# Shaping a minibinder against a dioxygenase LigA domain

Our target is a gammaproteobacterial protein, or possibly one domain of it, annotated as containing the LigA subunit domain of the extradiol ring-cleavage dioxygenase LigAB. The site consists largely of its C-terminal loop and a nearby turn leading into a helix.

Target sequence: MTDLLVEYVLELNSNPEALAAHEANPEQAARDFGLDEADIQLILDQDVAEIQKRCDSSPIDTKGTMIMFFKP

Starting binder, 93 residues: SLSRKEIIREKLEALMTQLRSQVMSLEEKIKEKLAGDPEKAKEAVIDMKDEGNQIYVEVNTALRAIDNISDDELEKKIKSFEKKMKKLKKKYN

Backbone model:
Amino acid sequence: MTDLLVEYVLELNSNPEALAAHEANPEQAARDFGLDEADIQLILDQDVAEIQKRCDSSPIDTKGTMIMFFKP
Amino acid sequence: SLSRKEIIREKLEALMTQLRSQVMSLEEKIKEKLAGDPEKAKEAVIDMKDEGNQIYVEVNTALRAIDNISDDELEKKIKSFEKKMKKLKKKYN
């Protein structure tokens, strides 16, 4: 898998411990997962449209995957 | 005191929280209704989550763009989001 941002989204959807870590400290959780600075910034900006676009463009099947992990 | 824009922001944030809770509740209800057909339940949960996620993306996009959209337009969007959330609940409840 070559798009770590999409892999991070999938991890948050499938692993409750990962989701909890993200909710507690999204910057650190994204960094610990291995996201680069640009993708970490997408997380911090809550740019769900761009994150969704990356998921939709991925060869990985992301049907049923949600981006409902941002605290407002 | 809260400005009109701040009230709109709080409402959009509340919709995001409400939508997440609604999706979790609908997943449980789908699994209960289709307990005898797990494959059909999985398909329905996937479809419901795709529809819920689409609304979530729209709400969050409005929140991110809040200072670039008029208060009147944002209030119209909020009513539209509320209608979509009600339709989602009716479709899958």

Two binder helices face this site. Every structure here is computed, and every binding verdict is a prediction from a modeled interface, with nothing measured. We compare each mutant with the working design, the best one so far.

## p.Glu13Pro and p.Ile46Arg

This pair is predicted to bind worse. In the working design, Glu13 of the first helix rests against target Pro72, and Ile46 of the second against target Lys63 and Gly64. The mutant cannot be placed reliably. Proline may disturb the helix, or arginine may repel the lysine.

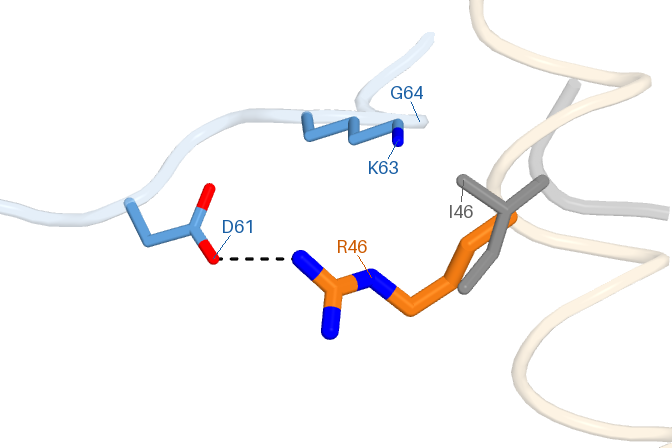
Here p.Ile46Arg lies near target Asp61, Lys63 and Gly64, with the old side chain gray, the new one orange and the target blue. Throughout, dashed lines are the polar contacts of just the one model drawn; the text counts only contacts that most of the models share.

## p.Arg64Ser

Serine here is predicted to bind worse. Arg64, on the second helix, forms a salt bridge with target Asp47, touches target Gln46 and hydrogen-bonds to the target backbone at Asp45. Serine keeps no lasting contact, probably because it is too short.

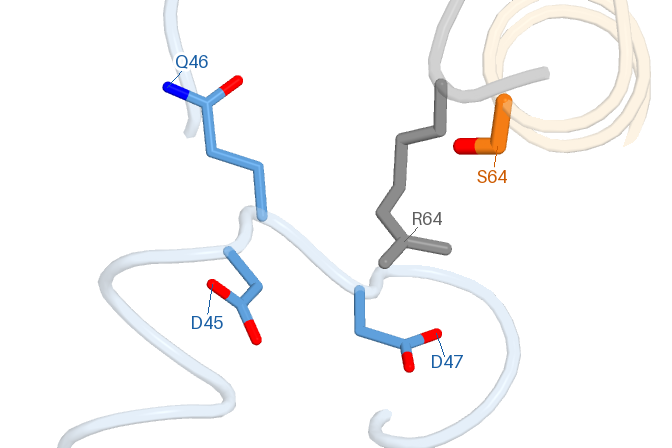
We see p.Arg64Ser beside target Asp45, Gln46 and Asp47.

## p.Arg20Phe, p.Asn60Ile and p.Arg64Phe

The prediction is far worse binding. Arg20, on the first helix, normally pairs with target Glu23 and hydrogen-bonds to the target's Met68 backbone, while Asn60, on the second, touches target Val48. No dependable complex emerges. Three polar side chains have become hydrophobic, plausibly sacrificing too many polar bonds.

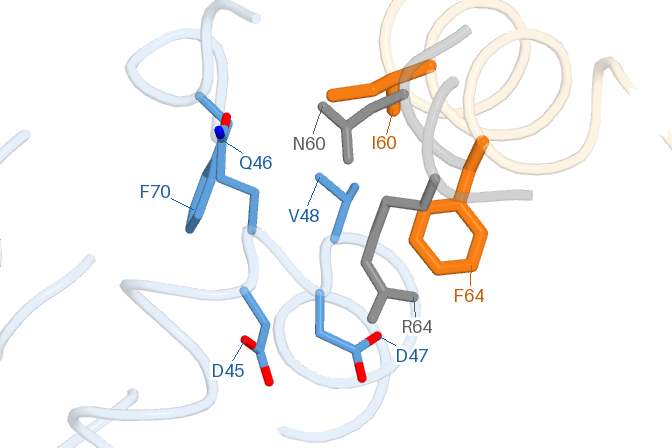
Target Asp45, Gln46, Asp47, Val48 and Phe70 accompany p.Arg64Phe and p.Asn60Ile.

## p.Arg20Lys, p.Asp50Val and p.Asn60Glu

This mutant is expected to bind far worse. Asp50, on the second helix, lies against target Lys63 and hydrogen-bonds to the target's Gly64 backbone, which a valine side chain cannot do. With two other contacts altered and the placement uncertain, we cannot assign blame.

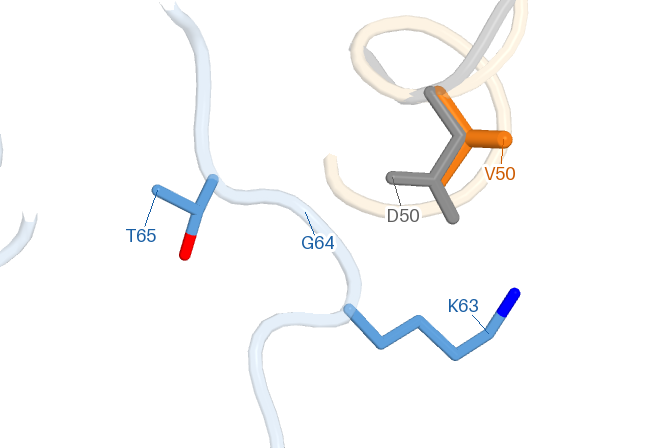
Overlaid on the earlier design's pose, p.Asp50Val appears with target Lys63, Gly64 and Thr65.

## p.Tyr56Leu

Predicted binding stays about the same. Tyr56, on the second helix, packs against target Val48, Ile67 and Met68 and hydrogen-bonds to the target's Phe70 backbone. Leucine touches target Val48, Ile67 and Phe70, and nearby packing rearranges. Hydrophobic contact apparently suffices without that hydrogen bond. With no gain, we keep tyrosine.

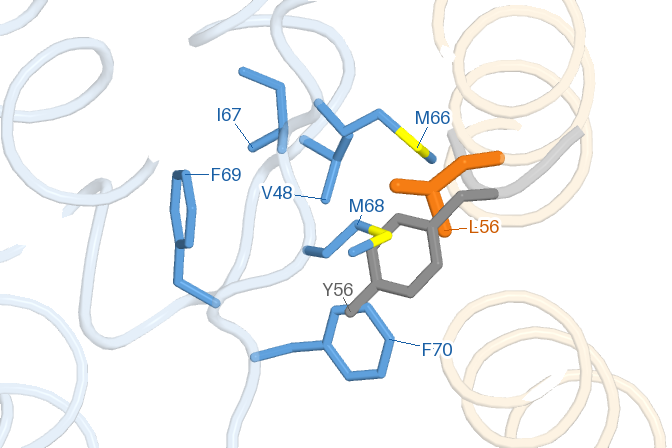
Around p.Tyr56Leu are target Val48 and Met66 through Phe70.

## p.Asp50Tyr and p.Tyr56Gln

Together these are predicted to bind far worse, and the model settles on no trustworthy arrangement. A large ring replaces the aspartate at target Gly64, while a polar amide replaces the ring at target Ile67 and Met68. Either could be responsible.

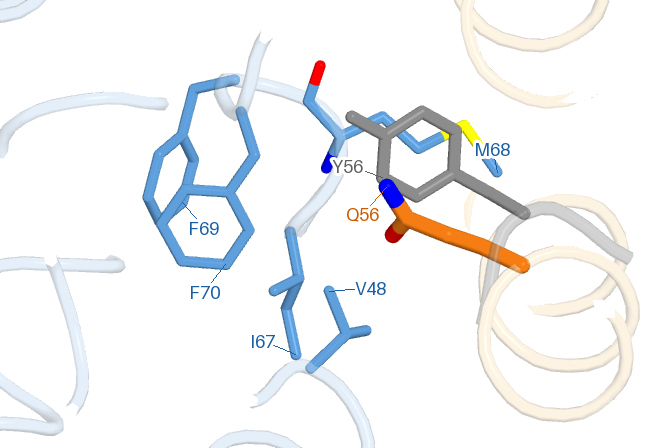
This view shows p.Tyr56Gln with target Val48 and Ile67 through Phe70.

## p.Glu13Val

The prediction is essentially unchanged. Valine touches target Pro72 just as glutamate does, suggesting that this contact needs no charge. The working design stands.

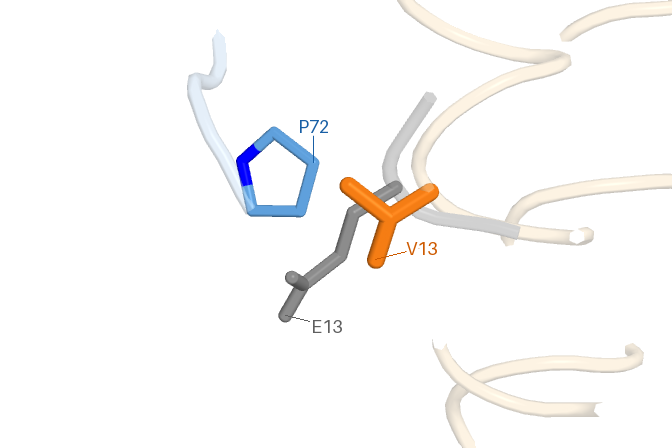
Target Pro72 is drawn beside p.Glu13Val.

## p.Leu63Ala

Alanine is predicted to bind about equally well. Neither side chain at this second-helix position holds a steady target contact, so there seems little to lose. Leucine stays.

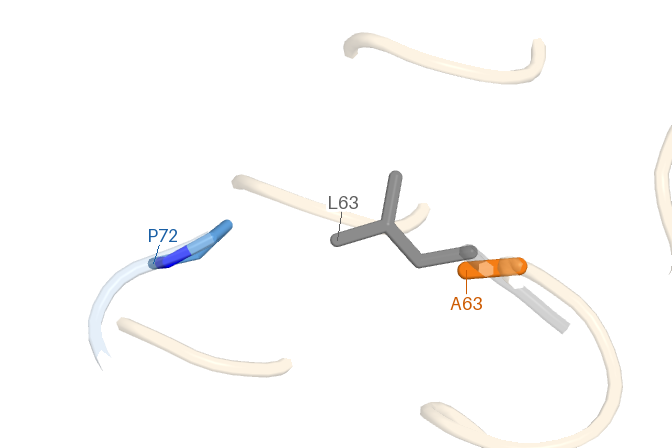
We see p.Leu63Ala with target Pro72.

## p.Asn60His

Histidine is predicted to bind better. Asparagine touches only target Val48, whereas histidine also packs against target Gln46 and hydrogen-bonds to it. Binder Val57 meanwhile trades target Val48 for Ile67. A polar ring seems well suited to this boundary between polar and hydrophobic surface. This mutant becomes the working design.

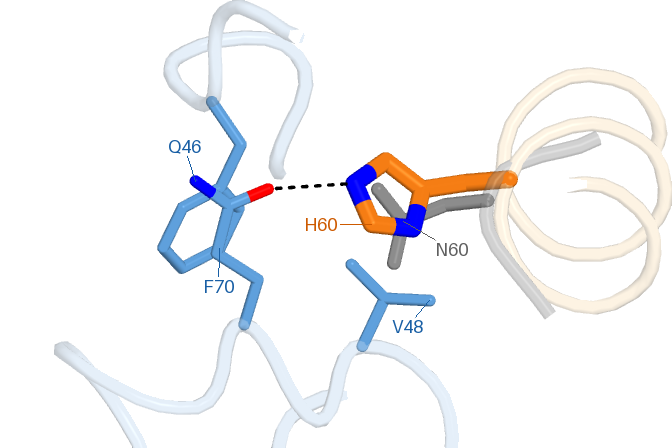
Target Gln46, Val48 and Phe70 surround p.Asn60His.

## p.Asp50Trp

Far worse binding is predicted. Aspartate's contacts with target Lys63 and Gly64 give way to a complex that cannot be modeled with confidence. Because this replacement comes alone, it singles out binder position 50 as sensitive, perhaps to added bulk, lost charge or both.

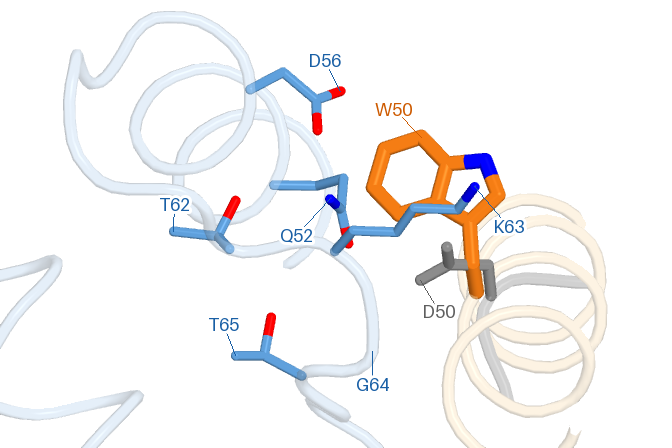
Here p.Asp50Trp appears among target Gln52, Asp56 and Thr62 through Thr65.

## p.Arg20Asp, p.Asp50Tyr and p.Tyr56Phe

This combination is expected to bind worse. Binder position 20 gives up hydrogen bonds to the target backbone at Met68 and Phe70 for a salt bridge with target Lys71. Tyr50 touches target Lys63 but loses the Gly64 bond. Phe56 keeps packing on target Ile67 and Met68, without tyrosine's hydrogen bond. The new contacts, including a salt bridge from binder Asp47 to target Lys63, apparently fail to compensate.

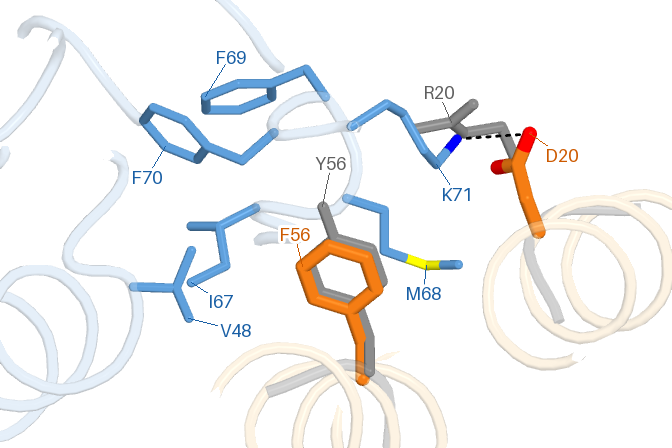
Target Val48 and Ile67 through Lys71 frame p.Tyr56Phe and p.Arg20Asp.

## p.Tyr56Phe and p.Arg64Asn

The pair is predicted to bind far better. Phe56 gives up the hydrogen bond to target Phe70 and packs against that residue, along with Ile67 and Met68. Asn64 exchanges arginine's contacts with target Asp45 and Asp47 for a hydrogen bond to the target's Gln46 backbone. Binder Val57 also regains target Val48, while binder Glu13 leaves target Pro72.

A purely hydrophobic ring and a compact amide may seat the helix more snugly, though we cannot divide the credit. Both enter the working design.

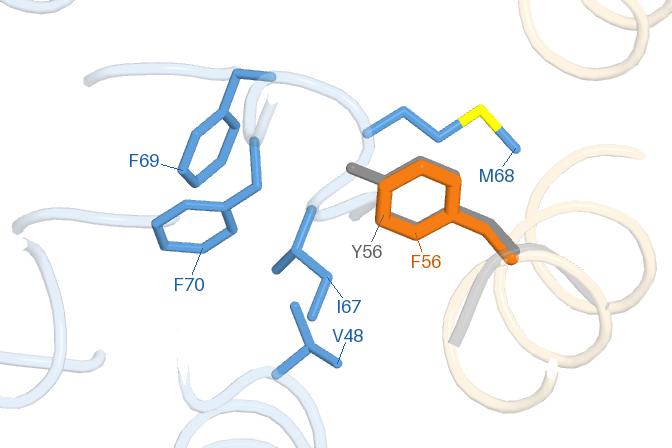
We see p.Tyr56Phe against target Val48 and Ile67 through Phe70.

## p.Ile46Thr, p.His60Asn and p.Asn64Arg

Here the prediction is far worse binding. Thr46 keeps target Lys63 but loses Gly64, and Asn60 loses target Gln46. Arg64 reaches target Asp45, Gln46 and Asp47, yet binder Phe56 and Leu63 lose target Phe70 and Pro72, respectively. Two replacements undo earlier accepted ones, which is consistent with His60 and Asn64 helping position the helix.

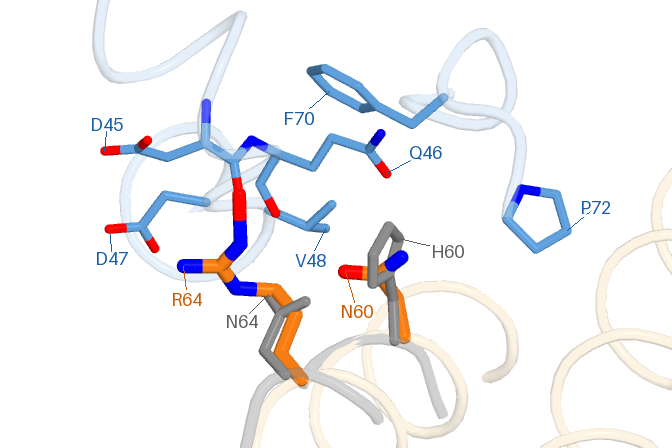
Target Asp45 through Val48, Phe70 and Pro72 are drawn with p.Asn64Arg and p.His60Asn.

## p.Ile46Thr, p.Lys49Arg and p.Ala65Asn

These three are predicted to bind better. On the second helix, Arg49 retains lysine's packing against target Gly64 and Met66, and adds hydrogen bonds to target Asn13 and the Gly64 backbone. Thr46 again touches only target Lys63, and binder position 65 has no stable contact before or after. Binder His60 also gains target Pro72.

Arginine's branched, donor-rich tip is the likeliest explanation, although it is not tested alone. All three join the working design.

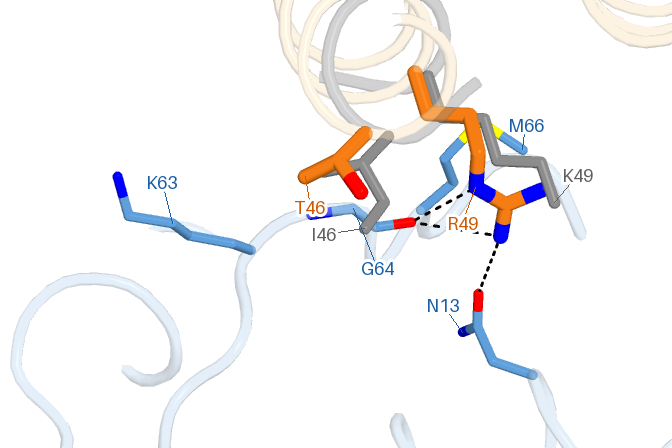
Target Asn13, Lys63, Gly64 and Met66 appear with p.Lys49Arg and p.Ile46Thr.

## p.Asp50Gly

Glycine is predicted to bind far worse. It only grazes target Gly64, losing aspartate's hydrogen bond and its contact with target Lys63. A salt bridge from binder Asp47 to that lysine does not rescue it. Since both tryptophan and glycine fare badly, aspartate's particular fit and polarity probably matter, though glycine may also loosen the helix.

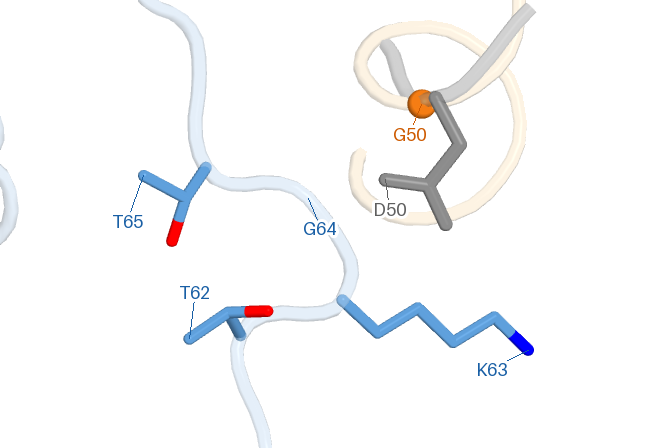
Here p.Asp50Gly faces target Thr62 through Thr65.

## p.Arg20Trp, p.Asn53Phe and p.Phe56Leu

We get a far worse binding prediction, with no credible docked structure. Asn53, on the second helix, normally hydrogen-bonds to target Gln52 and the Ile67 backbone, and Arg20 to the target backbone at Met68 and Phe70. Bulky aromatics probably cannot reproduce that network. Leucine was tolerated at binder position 56 earlier, but its contribution here is unknown.

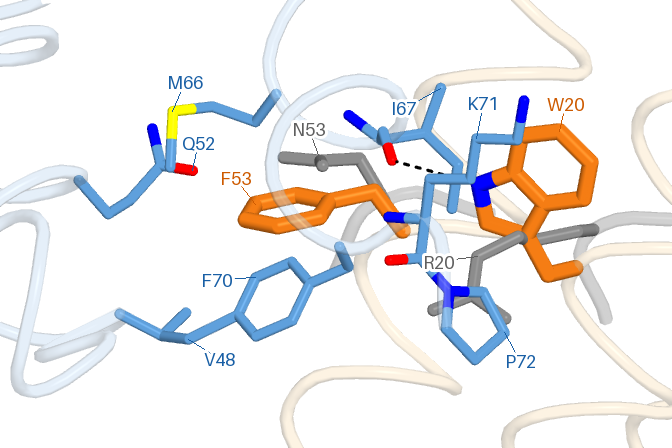
Around p.Asn53Phe and p.Arg20Trp are target Val48, Gln52, Met66, Ile67 and Phe70 through Pro72.

## The resulting design

The best design carries p.Ile46Thr, p.Lys49Arg, p.Tyr56Phe, p.Asn60His, p.Arg64Asn and p.Ala65Asn. It is predicted to bind far better than the starting binder, with a confidently modeled interface.

Its sequence: SLSRKEIIREKLEALMTQLRSQVMSLEEKIKEKLAGDPEKAKEAVTDMRDEGNQIFVEVHTALNNIDNISDDELEKKIKSFEKKMKKLKKKYN

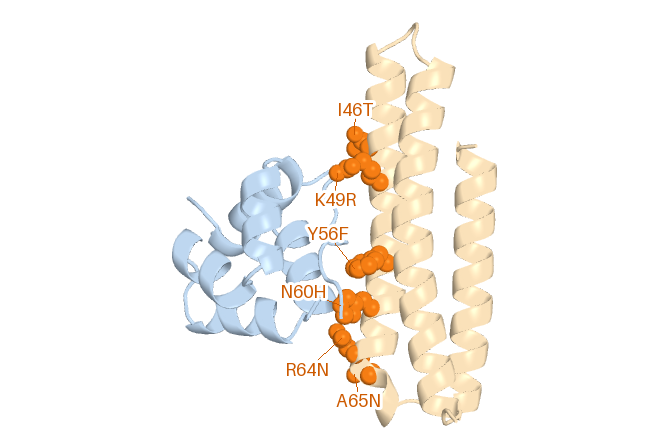
The whole complex shows the target in pale blue and the binder in pale orange, with side chains that differ from the start as orange spheres.

## What this target wants

The predictions favor a binder that covers the target loop's hydrophobic side chains while hydrogen-bonding to its backbone. Binder Leu19, Val23, Phe56 and Val57 supply the cover, over target Met66, Met68, Ile67, Phe70 and neighboring Val48. Binder Arg20, Arg49, Asp50 and Asn53 supply the backbone bonds. Near target Gln46, the favored pairing is a polar ring at binder position 60 and a small amide at 64.

The clearest thing to avoid is replacing binder Asp50, since every such mutant is predicted to bind worse. Replacing binder Arg20 or Asn53 also looks risky, although neither is tested alone. Binder position 64 fares poorly with serine, which makes no steady contact, yet the best design manages without the original salt bridge there. Binder positions 13 and 63 appear more forgiving, tolerating valine and alanine, respectively, in the starting design.